# A nanobody against a PadR domain from Brevibacterium aurantiacum

The surface covered by this nanobody was a largely helical, hydrophobic face of the PadR N-terminal domain-containing protein from Brevibacterium aurantiacum, together with a neighbouring loop and the C-terminal tail. All structures and effects on binding described here were computed, and none was measured in a laboratory.

Target sequence: MAPRRPNEDEEWLDARIESWVETYKKSMLTPAILALIAEHQPAGIATITDALTQRTGWQITERGLYRNVKRLQDSGFIANTDVNAPRTGAKRKELSLTKIGKEFLAGITDNFIELPDK

Starting nanobody: QVQLQESGGGLVQAGGSLRLSCAASGSISNIHSEGWYRQAPGKQRELVAHSILGLLKKYADSVKGRFTISRDNAKNTVYLQMNSLKPEDTAVYYCNAADLRGFLRGEGYWGQGTQVTVSS

This is the structural model for those sequences.
């Protein structure tokens, strides 16, 4: 009968680390979404979703991203712009940053922790 | 074992441009944070540019508008585009990169450096 204490401690620690990492990823969605909109604007939500996945490798659905975008719109950081689709003339909504949204992103960016020395 | 290798340094006249590259090897596959630092003789190493997620970018005041940090995830490579170079940009340039776990642990990796010399 072999003790399993070191393996159990390692599994416990890994679970706590992963929980913290998920919290960090969720908190980073705000600045990441704003930065992607700034880079791609005017852009549809599908474009931003694809860009987020490509840049981070993070798993987020288009519906999940939409909820975050809506929250940022309700706070006044993101605007919808109606544009006409070139082929159909149908209106589509494309995202851009407001003036305060640009300031918010800049403020978050300016206060980031510096990169590690080692 | 992960290594970062800088390239693209050299001698250039004032007003010229250089593009530094930093190729990551080993197990870094999802760079979370990256940066460029420089050190001139007799001076402390200073931050030039850094980026989180390749998206949240910060620059030293002395290089804003002239330098651009970027990356290509498919090539696992970080870049520093340096335009309008000045003699005071002369230094050894070092790249730094980490995945998310390394970033959170303070365990980022450093390159060996590449010399940039800007003549008047």
């Amino acid at each position: 009968m072999a003790p399993r204490r070191p393996n159990e401690d390692e599994e416990w620690l890994d679970a706590r680390i992963e929980s913290w990492v998920e919290t960090y990823k969720k908190s980073m969605l705000t600045p990441a979404i704003l930065a992607l909109i700034a880079e791609h604007q005017p852009a549809g939500i599908a474009t931003i979703t694809d860009a987020l996945t490509q840049r981070t490798g993070w798993q987020i659905t288009e519906r999940g991203l939409y909820r975050n975008v809506k929250r940022l719109q309700d706070s006044g950081f993101i605007a919808n712009t109606d544009v006409n689709a070139p082929r159909t003339g149908a209106k589509r909504k494309e995202l851009s940053l407001t003036k305060i949204g640009k300031e918010f992103l800049a403020g978050i960016t300016d206060n980031f922790i510096e990169l590690p020395d080692k | 074992q992960v290594q970062l290798q800088e390239s693209g340094g050299g001698l250039v006249q004032a007003g010229g441009s250089l593009r530094l590259s930093c190729a990551a090897s080993g197990s870094i596959s999802n760079i979370h944070s990256e940066g460029w630092y420089r050190q001139a003789p007799g001076k402390q190493r200073e931050l030039v540019a850094h980026s989180i997620l390749g998206l949240l970018k910060k620059y030293a005041d002395s290089v804003k508008g002239r330098f651009t940090i970027s990356r290509d995830n498919a090539k696992n490579t970080v870049y520093l585009q340096m335009n309008s170079l000045k003699p005071e940009d002369t230094a050894v340039y070092y790249c730094n990169a980490a995945d998310l776990r390394g970033f959170l642990r303070g365990e980022g990796y450093w390159g060996q450096g590449t010399q940039v010399t800007v003549s008047s």

Numbering runs sequentially along each chain, without an antibody scheme. At the outset, CDR2 lay against target Pro31, Ala32, Leu36, Arg55, Thr56, Trp58 and Phe112. CDR3 covered target Trp20, Tyr24, Lys25 and Leu115, while the framework reached Asp117 in the tail. Each trial changed the template, meaning the best design up to that point.

## CDR1 beside the target's tail

The first change, p.Ser33Thr in CDR1, was likely a wash for predicted binding. Serine had only grazed target Leu115, and threonine, a methyl group larger, found no lasting partner. The salt bridge from framework Arg45 to target Asp117 disappeared at no evident cost. The template stayed as it was.

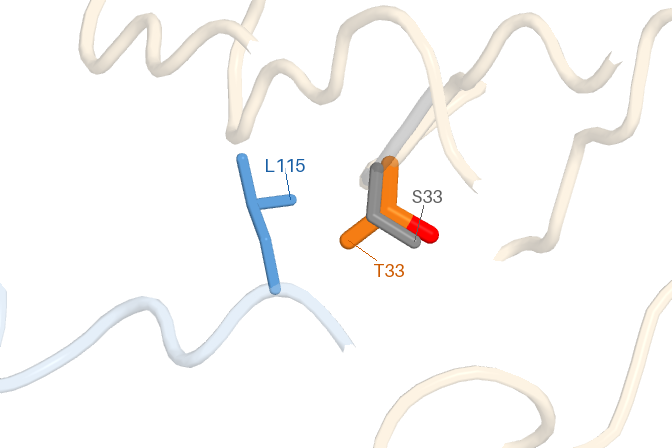
The p.Ser33Thr change beside target Leu115, with the old side chain in gray, the new one in orange and the target in blue. The close-ups each come from a single predicted structure, whose polar contacts are dashed; the text counts only contacts that most of the models share.

## CDR2 and CDR3 across the helical face

For p.Leu56Met/p.Leu100Pro/p.Gly108Phe, the predicted change in binding was a decrease. In the template, CDR2 Leu56 rested against target Pro31 and Phe112, CDR3 Leu100 lay on target Tyr24 and Lys25, and CDR3 Gly108 had no regular partner. The variant could not be placed reliably, so no single change could be blamed, and the set was dropped.

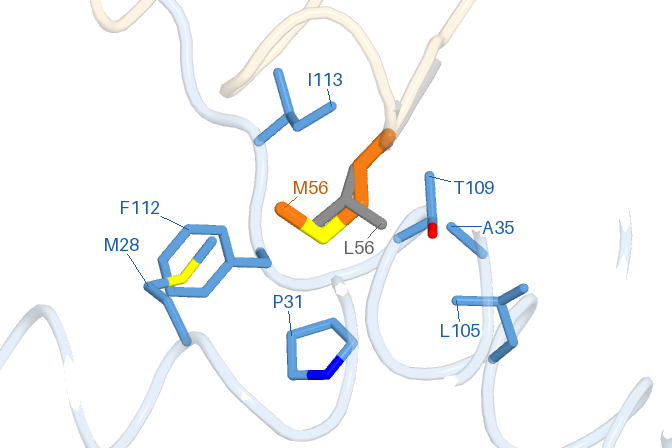
The p.Leu56Met change among target Met28, Pro31, Ala35 and Phe112.

Consider p.Leu56His/p.Arg101Pro/p.Leu104Ile. Relative to the template, predicted affinity was lowered. Histidine brought a polar ring to a hydrophobic site. In CDR3, proline constrained the backbone where Arg101 had brushed target Ile17, and isoleucine reshaped the side chain that met target Trp20. Any of these might have mattered, but the complex was too uncertain to tell, and none was kept.

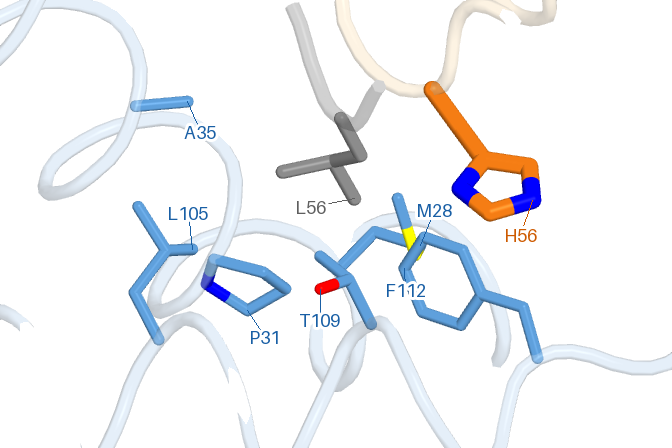
The p.Leu56His change near target Pro31, Thr109 and Phe112.

The combination p.Leu56Phe/p.Phe103Tyr/p.Arg105Phe was likely an improvement in modelled binding. Phe56 kept leucine's partners and also reached target Met28, Ala35 and Thr109, apparently filling the pocket more completely. In CDR3, Tyr103 retained the contact with target Leu115, added Tyr24 and hydrogen-bonded to the Ile113 backbone, something phenylalanine's side chain cannot do. Phe105 settled against target Ile17 and Val21, where arginine had made no consistent contact.

Nearby, binder Leu53 gained packing and a backbone hydrogen bond with target Arg55, and binder Leu104 reached target Tyr24, although the Arg45 salt bridge was lost. The credit belonged to the three changes jointly, and all entered the template.

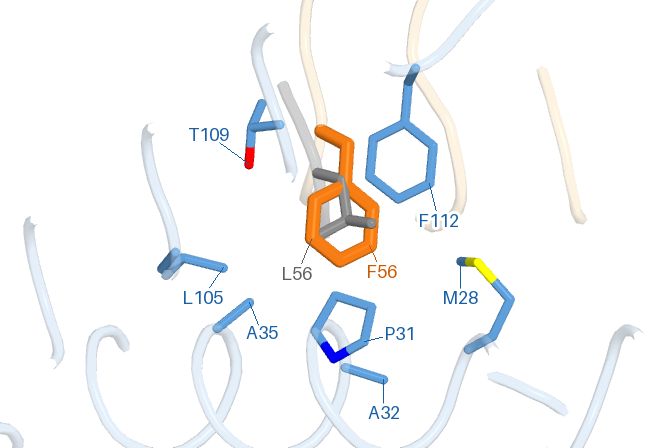
The p.Leu56Phe change surrounded by target Met28, Pro31, Ala35, Thr109 and Phe112.

For p.Phe105Lys, the predicted change in binding was a large decrease, and no dependable complex emerged. A flexible, charged side chain was presumably a poor replacement for the ring covering target Ile17 and Val21. This agreed with the earlier arginine's lack of engagement there, and Phe105 stayed.

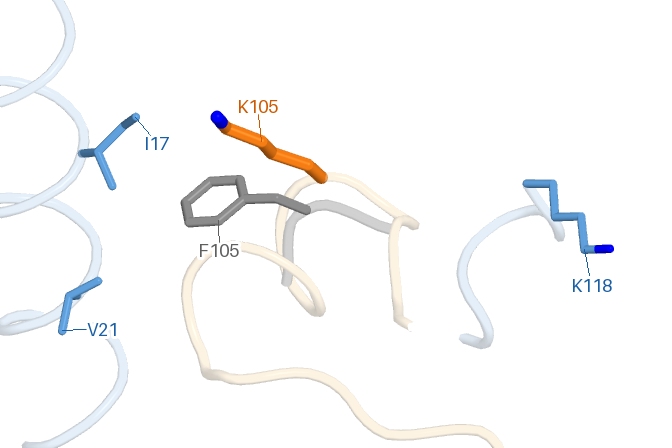
The p.Phe105Lys change with target Ile17, Val21 and Lys118.

## The base and tip of CDR2

Consider p.His50Thr, at the base of CDR2. Against the template, computed affinity fell. Both side chains merely skimmed target Glu114, so the local contacts did not explain the result. Farther away, binder Leu53 lost its packing against target Arg55, and binder Gly106 lost a backbone hydrogen bond to target Lys118, suggesting an indirect effect. His50 was retained.

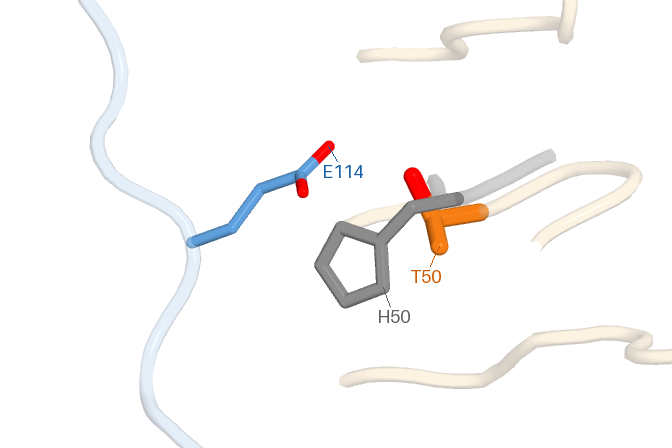
The p.His50Thr change next to target Glu114.

The change p.Leu53Gln was likely a major setback for predicted binding. Leucine had nestled against target Arg55 and Thr56, with its backbone hydrogen-bonded to Arg55. Glutamine could in principle preserve that bond, yet the binder no longer had a reliable position. The probable cost was a polar amide replacing hydrophobic packing, and leucine remained.

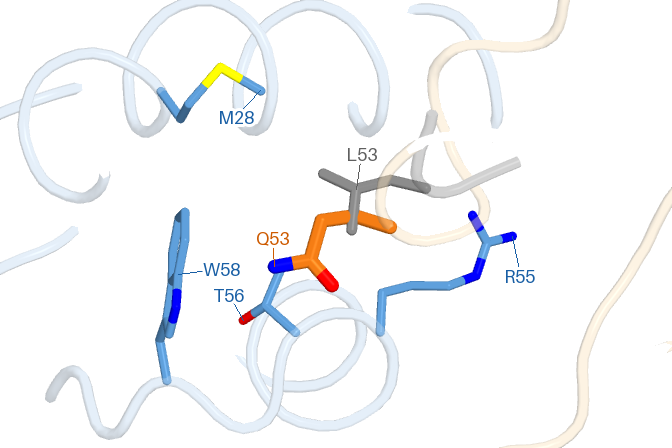
The p.Leu53Gln change among target Met28, Arg55, Thr56 and Trp58.

## CDR3 along the Trp20–Lys25 helix

For p.Leu100Pro alone, the predicted change in binding was an increase. Leucine had by then been touching target Tyr24, Lys25 and Trp58, whereas proline kept only Lys25. The binder shifted, bringing its His50 onto target Leu115 and its Leu53 onto target Met28 and Trp58. In exchange, Leu53 gave up its interactions with target Arg55, and binder Leu55 left target Ala35.

The smaller, more rigid residue may have let the loops seat better. Proline joined the template, showing that its earlier appearance in a weaker-ranked combination had been a poor guide to its own effect.

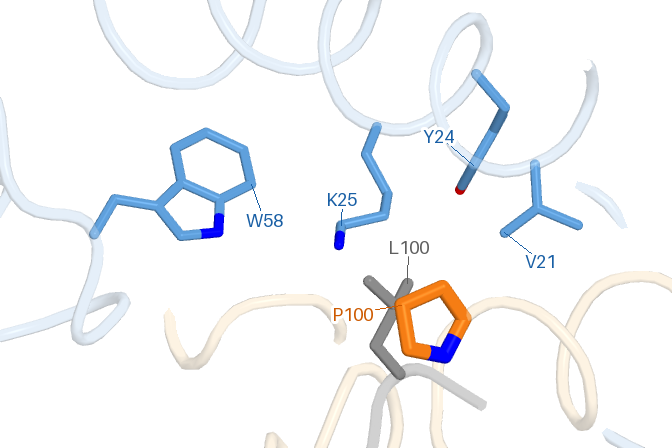
The p.Leu100Pro change beside target Val21, Tyr24, Lys25 and Trp58.

Consider p.Phe56Leu/p.Arg101Ala/p.Tyr103Phe. Relative to the template, predicted affinity dropped sharply, with no trustworthy binding mode. Two reversions shrank the residue in the CDR2 pocket and removed the hydroxyl that bonded to target Ile113. Alanine also eliminated Arg101, which now formed salt bridges with target Asp14 and Glu18 and leaned on Val21. These losses could not be separated, and the template stood.

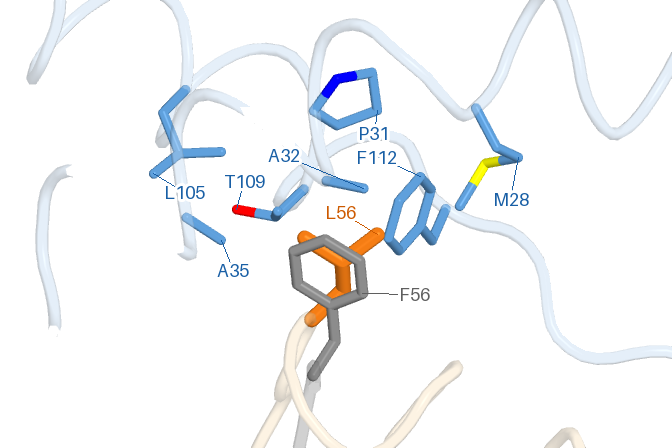
The p.Phe56Leu change with target Pro31, Ala35, Thr109 and Phe112.

On its own, p.Arg101Leu was likely a severe setback, leaving the predicted complex unresolved. Leucine offered a hydrophobic surface for target Val21 but no charge for Asp14 or Glu18. The arginine's reach and positive charge therefore seemed important, and its removal might have sufficed to explain the preceding trial. Arg101 was kept.

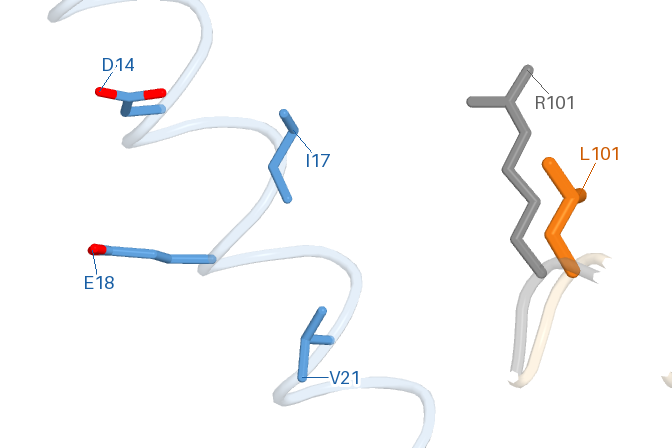
The p.Arg101Leu change facing target Asp14, Ile17, Glu18 and Val21.

For p.Leu104Gly, the computed change in binding was a steep decrease. Leucine had fitted against target Trp20, Val21 and Tyr24, while the glycine variant could not be positioned with confidence. Removing the side chain probably both uncovered this hydrophobic patch and loosened CDR3, so Leu104 stayed.

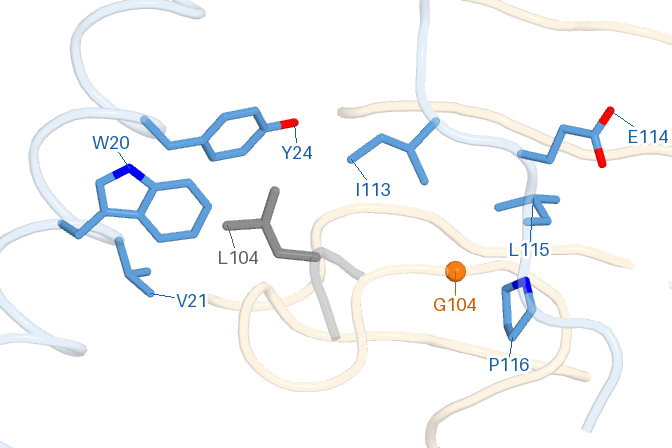
The p.Leu104Gly change, overlaid on the template's pose, near target Trp20, Val21 and Tyr24.

## CDR2 in the pocket around Pro31 and Ala32

Consider p.Leu53Gln/p.Phe56Ser/p.Tyr103Phe. Modelled affinity lay far below the template's, and no convincing complex formed. Glutamine replaced the leucine against target Met28, Thr56 and Trp58, serine was too small to fill the pocket, and phenylalanine could not hydrogen-bond to target Ile113. Since p.Leu53Gln had already been damaging alone, the trial said little about the other two. None was carried forward.

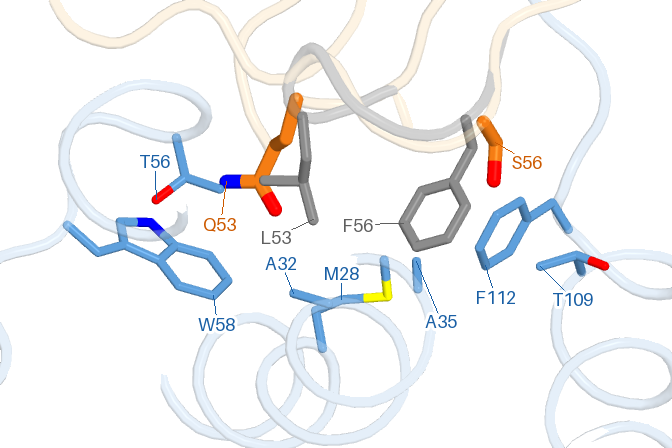
The p.Leu53Gln and p.Phe56Ser changes, overlaid on the template's pose, with target Met28, Ala35, Thr56, Trp58 and Phe112.

The set p.Ser33Ile/p.Phe56Asp/p.Arg101Asn was likely a large setback in predicted binding, again without a credible placement. Isoleucine added bulk at the marginal contact with target Leu115. Aspartate introduced a charge where the ring had met target Pro31, Ala35, Thr109 and Phe112, and asparagine could not form arginine's salt bridges. The latter two were the more plausible causes, and the template was unchanged.

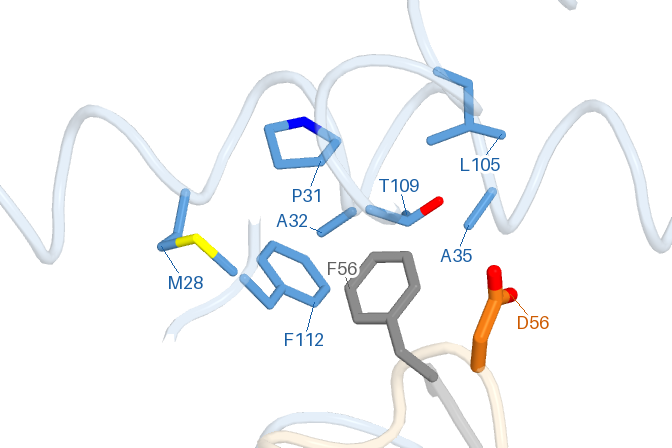
The p.Phe56Asp change, overlaid on the template's pose, among target Pro31, Ala35, Thr109 and Phe112.

For p.Glu34Ile/p.Leu55Ser/p.Phe56Asn, the predicted change in binding was a large decrease. CDR1 Glu34 had been only in fleeting touch with target Leu115, but binder Leu55 had lain against target Ala32, Leu36, Arg55 and Thr56. Making both it and Phe56 small and polar probably stripped away much of CDR2's hydrophobic contact, although the variant's position was too doubtful to confirm this. The set was discarded.

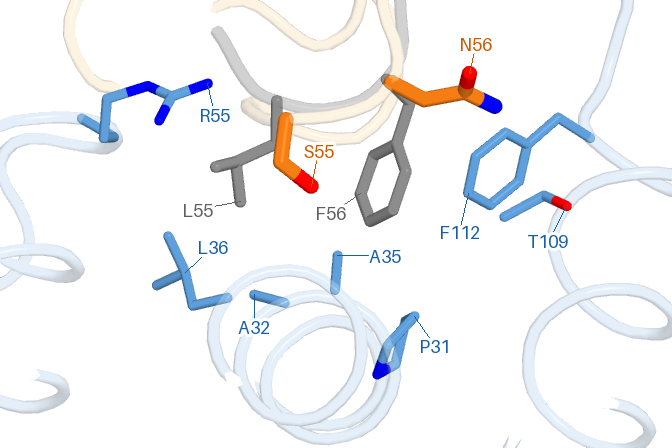
The p.Leu55Ser and p.Phe56Asn changes, overlaid on the template's pose, near target Pro31, Ala32, Leu36, Arg55 and Phe112.

Consider p.Leu55Ile. Relative to the template, predicted affinity rose greatly. Isoleucine kept target Ala32, Leu36 and Arg55 but let go of Thr56. Elsewhere, framework Tyr37 came against target Lys118, and binder Arg101 lost its salt bridge to target Asp14. These contacts did not account for so large a gain, though branching closer to the backbone may have improved the fit. Ile55 entered the template.

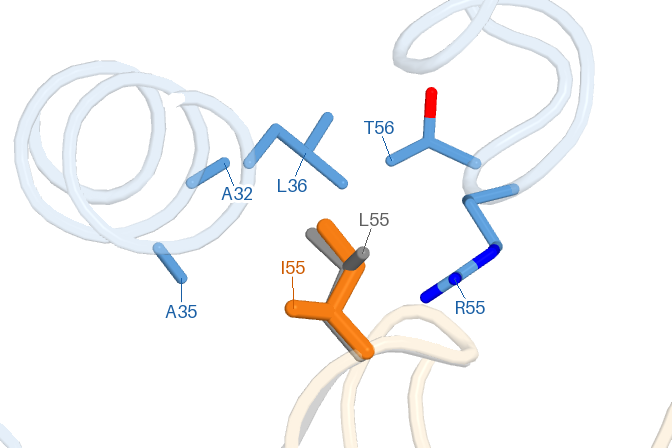
The p.Leu55Ile change against target Ala32, Leu36, Arg55 and Thr56.

## CDR1 and CDR3 at the edge of the interface

The combination p.Ser33Thr/p.Gly106Lys/p.Glu107Leu was likely a wash in computed binding. This time Thr33 made real contact with target Leu115. In CDR3, Lys106 just reached target Ile113 and Glu114, where glycine had no stable partner, and position 107 stayed disengaged as leucine. These peripheral changes apparently added little and were not adopted.

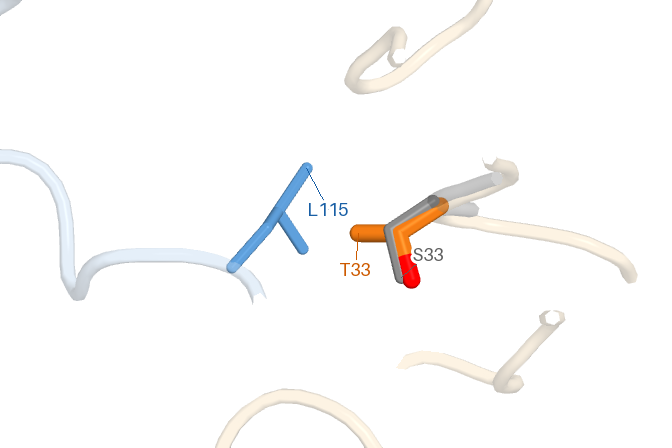
The p.Ser33Thr change alongside target Leu115.

## The assembled interface

The best design overall carried p.Leu55Ile/p.Leu56Phe/p.Leu100Pro/p.Phe103Tyr/p.Arg105Phe. It was predicted to bind far better than the starting nanobody, with a confidently modelled interface.

Final nanobody: QVQLQESGGGLVQAGGSLRLSCAASGSISNIHSEGWYRQAPGKQRELVAHSILGIFKKYADSVKGRFTISRDNAKNTVYLQMNSLKPEDTAVYYCNAADPRGYLFGEGYWGQGTQVTVSS

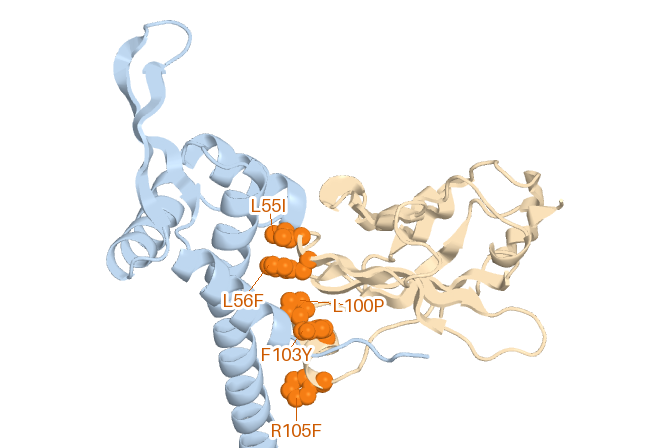
The whole final complex, with the target in pale blue, the binder in pale orange and the side chains that differ from the start as orange spheres.

Around the changed residues, binder His32 hydrogen-bonded to target Tyr24, and framework Arg71 and Asn73 bonded to the backbone around target Arg55. Framework Tyr37, Gln44 and Leu47 held the target's tail from Pro116 to Lys118.

## What this target wants from a binder

In CDR2, the predictions favored a hydrophobic cluster: leucine at 53 against target Met28, Thr56 and Trp58, isoleucine at 55 against Ala32 and Leu36, and phenylalanine at 56 between Pro31, Ala35 and Phe112. Histidine was preferred to threonine at 50.

In CDR3, they favored proline at 100, arginine at 101 to pair with target Glu18, and leucine at 104 and phenylalanine at 105 to cover target Ile17, Trp20, Val21 and Tyr24. Tyrosine at 103 supplied a hydrogen bond to the target's Ile113 backbone, though its benefit was never isolated.

The changes to avoid, by these predictions, were a polar residue at 53, a positive charge at 105, loss of the charge at 101 and loss of the side chain at 104. Polar residues at 55 and 56 also looked unfavorable, although they were tried only in combinations. The changes tried at 33, 106 and 107 offered no clear gain on their own or as a set.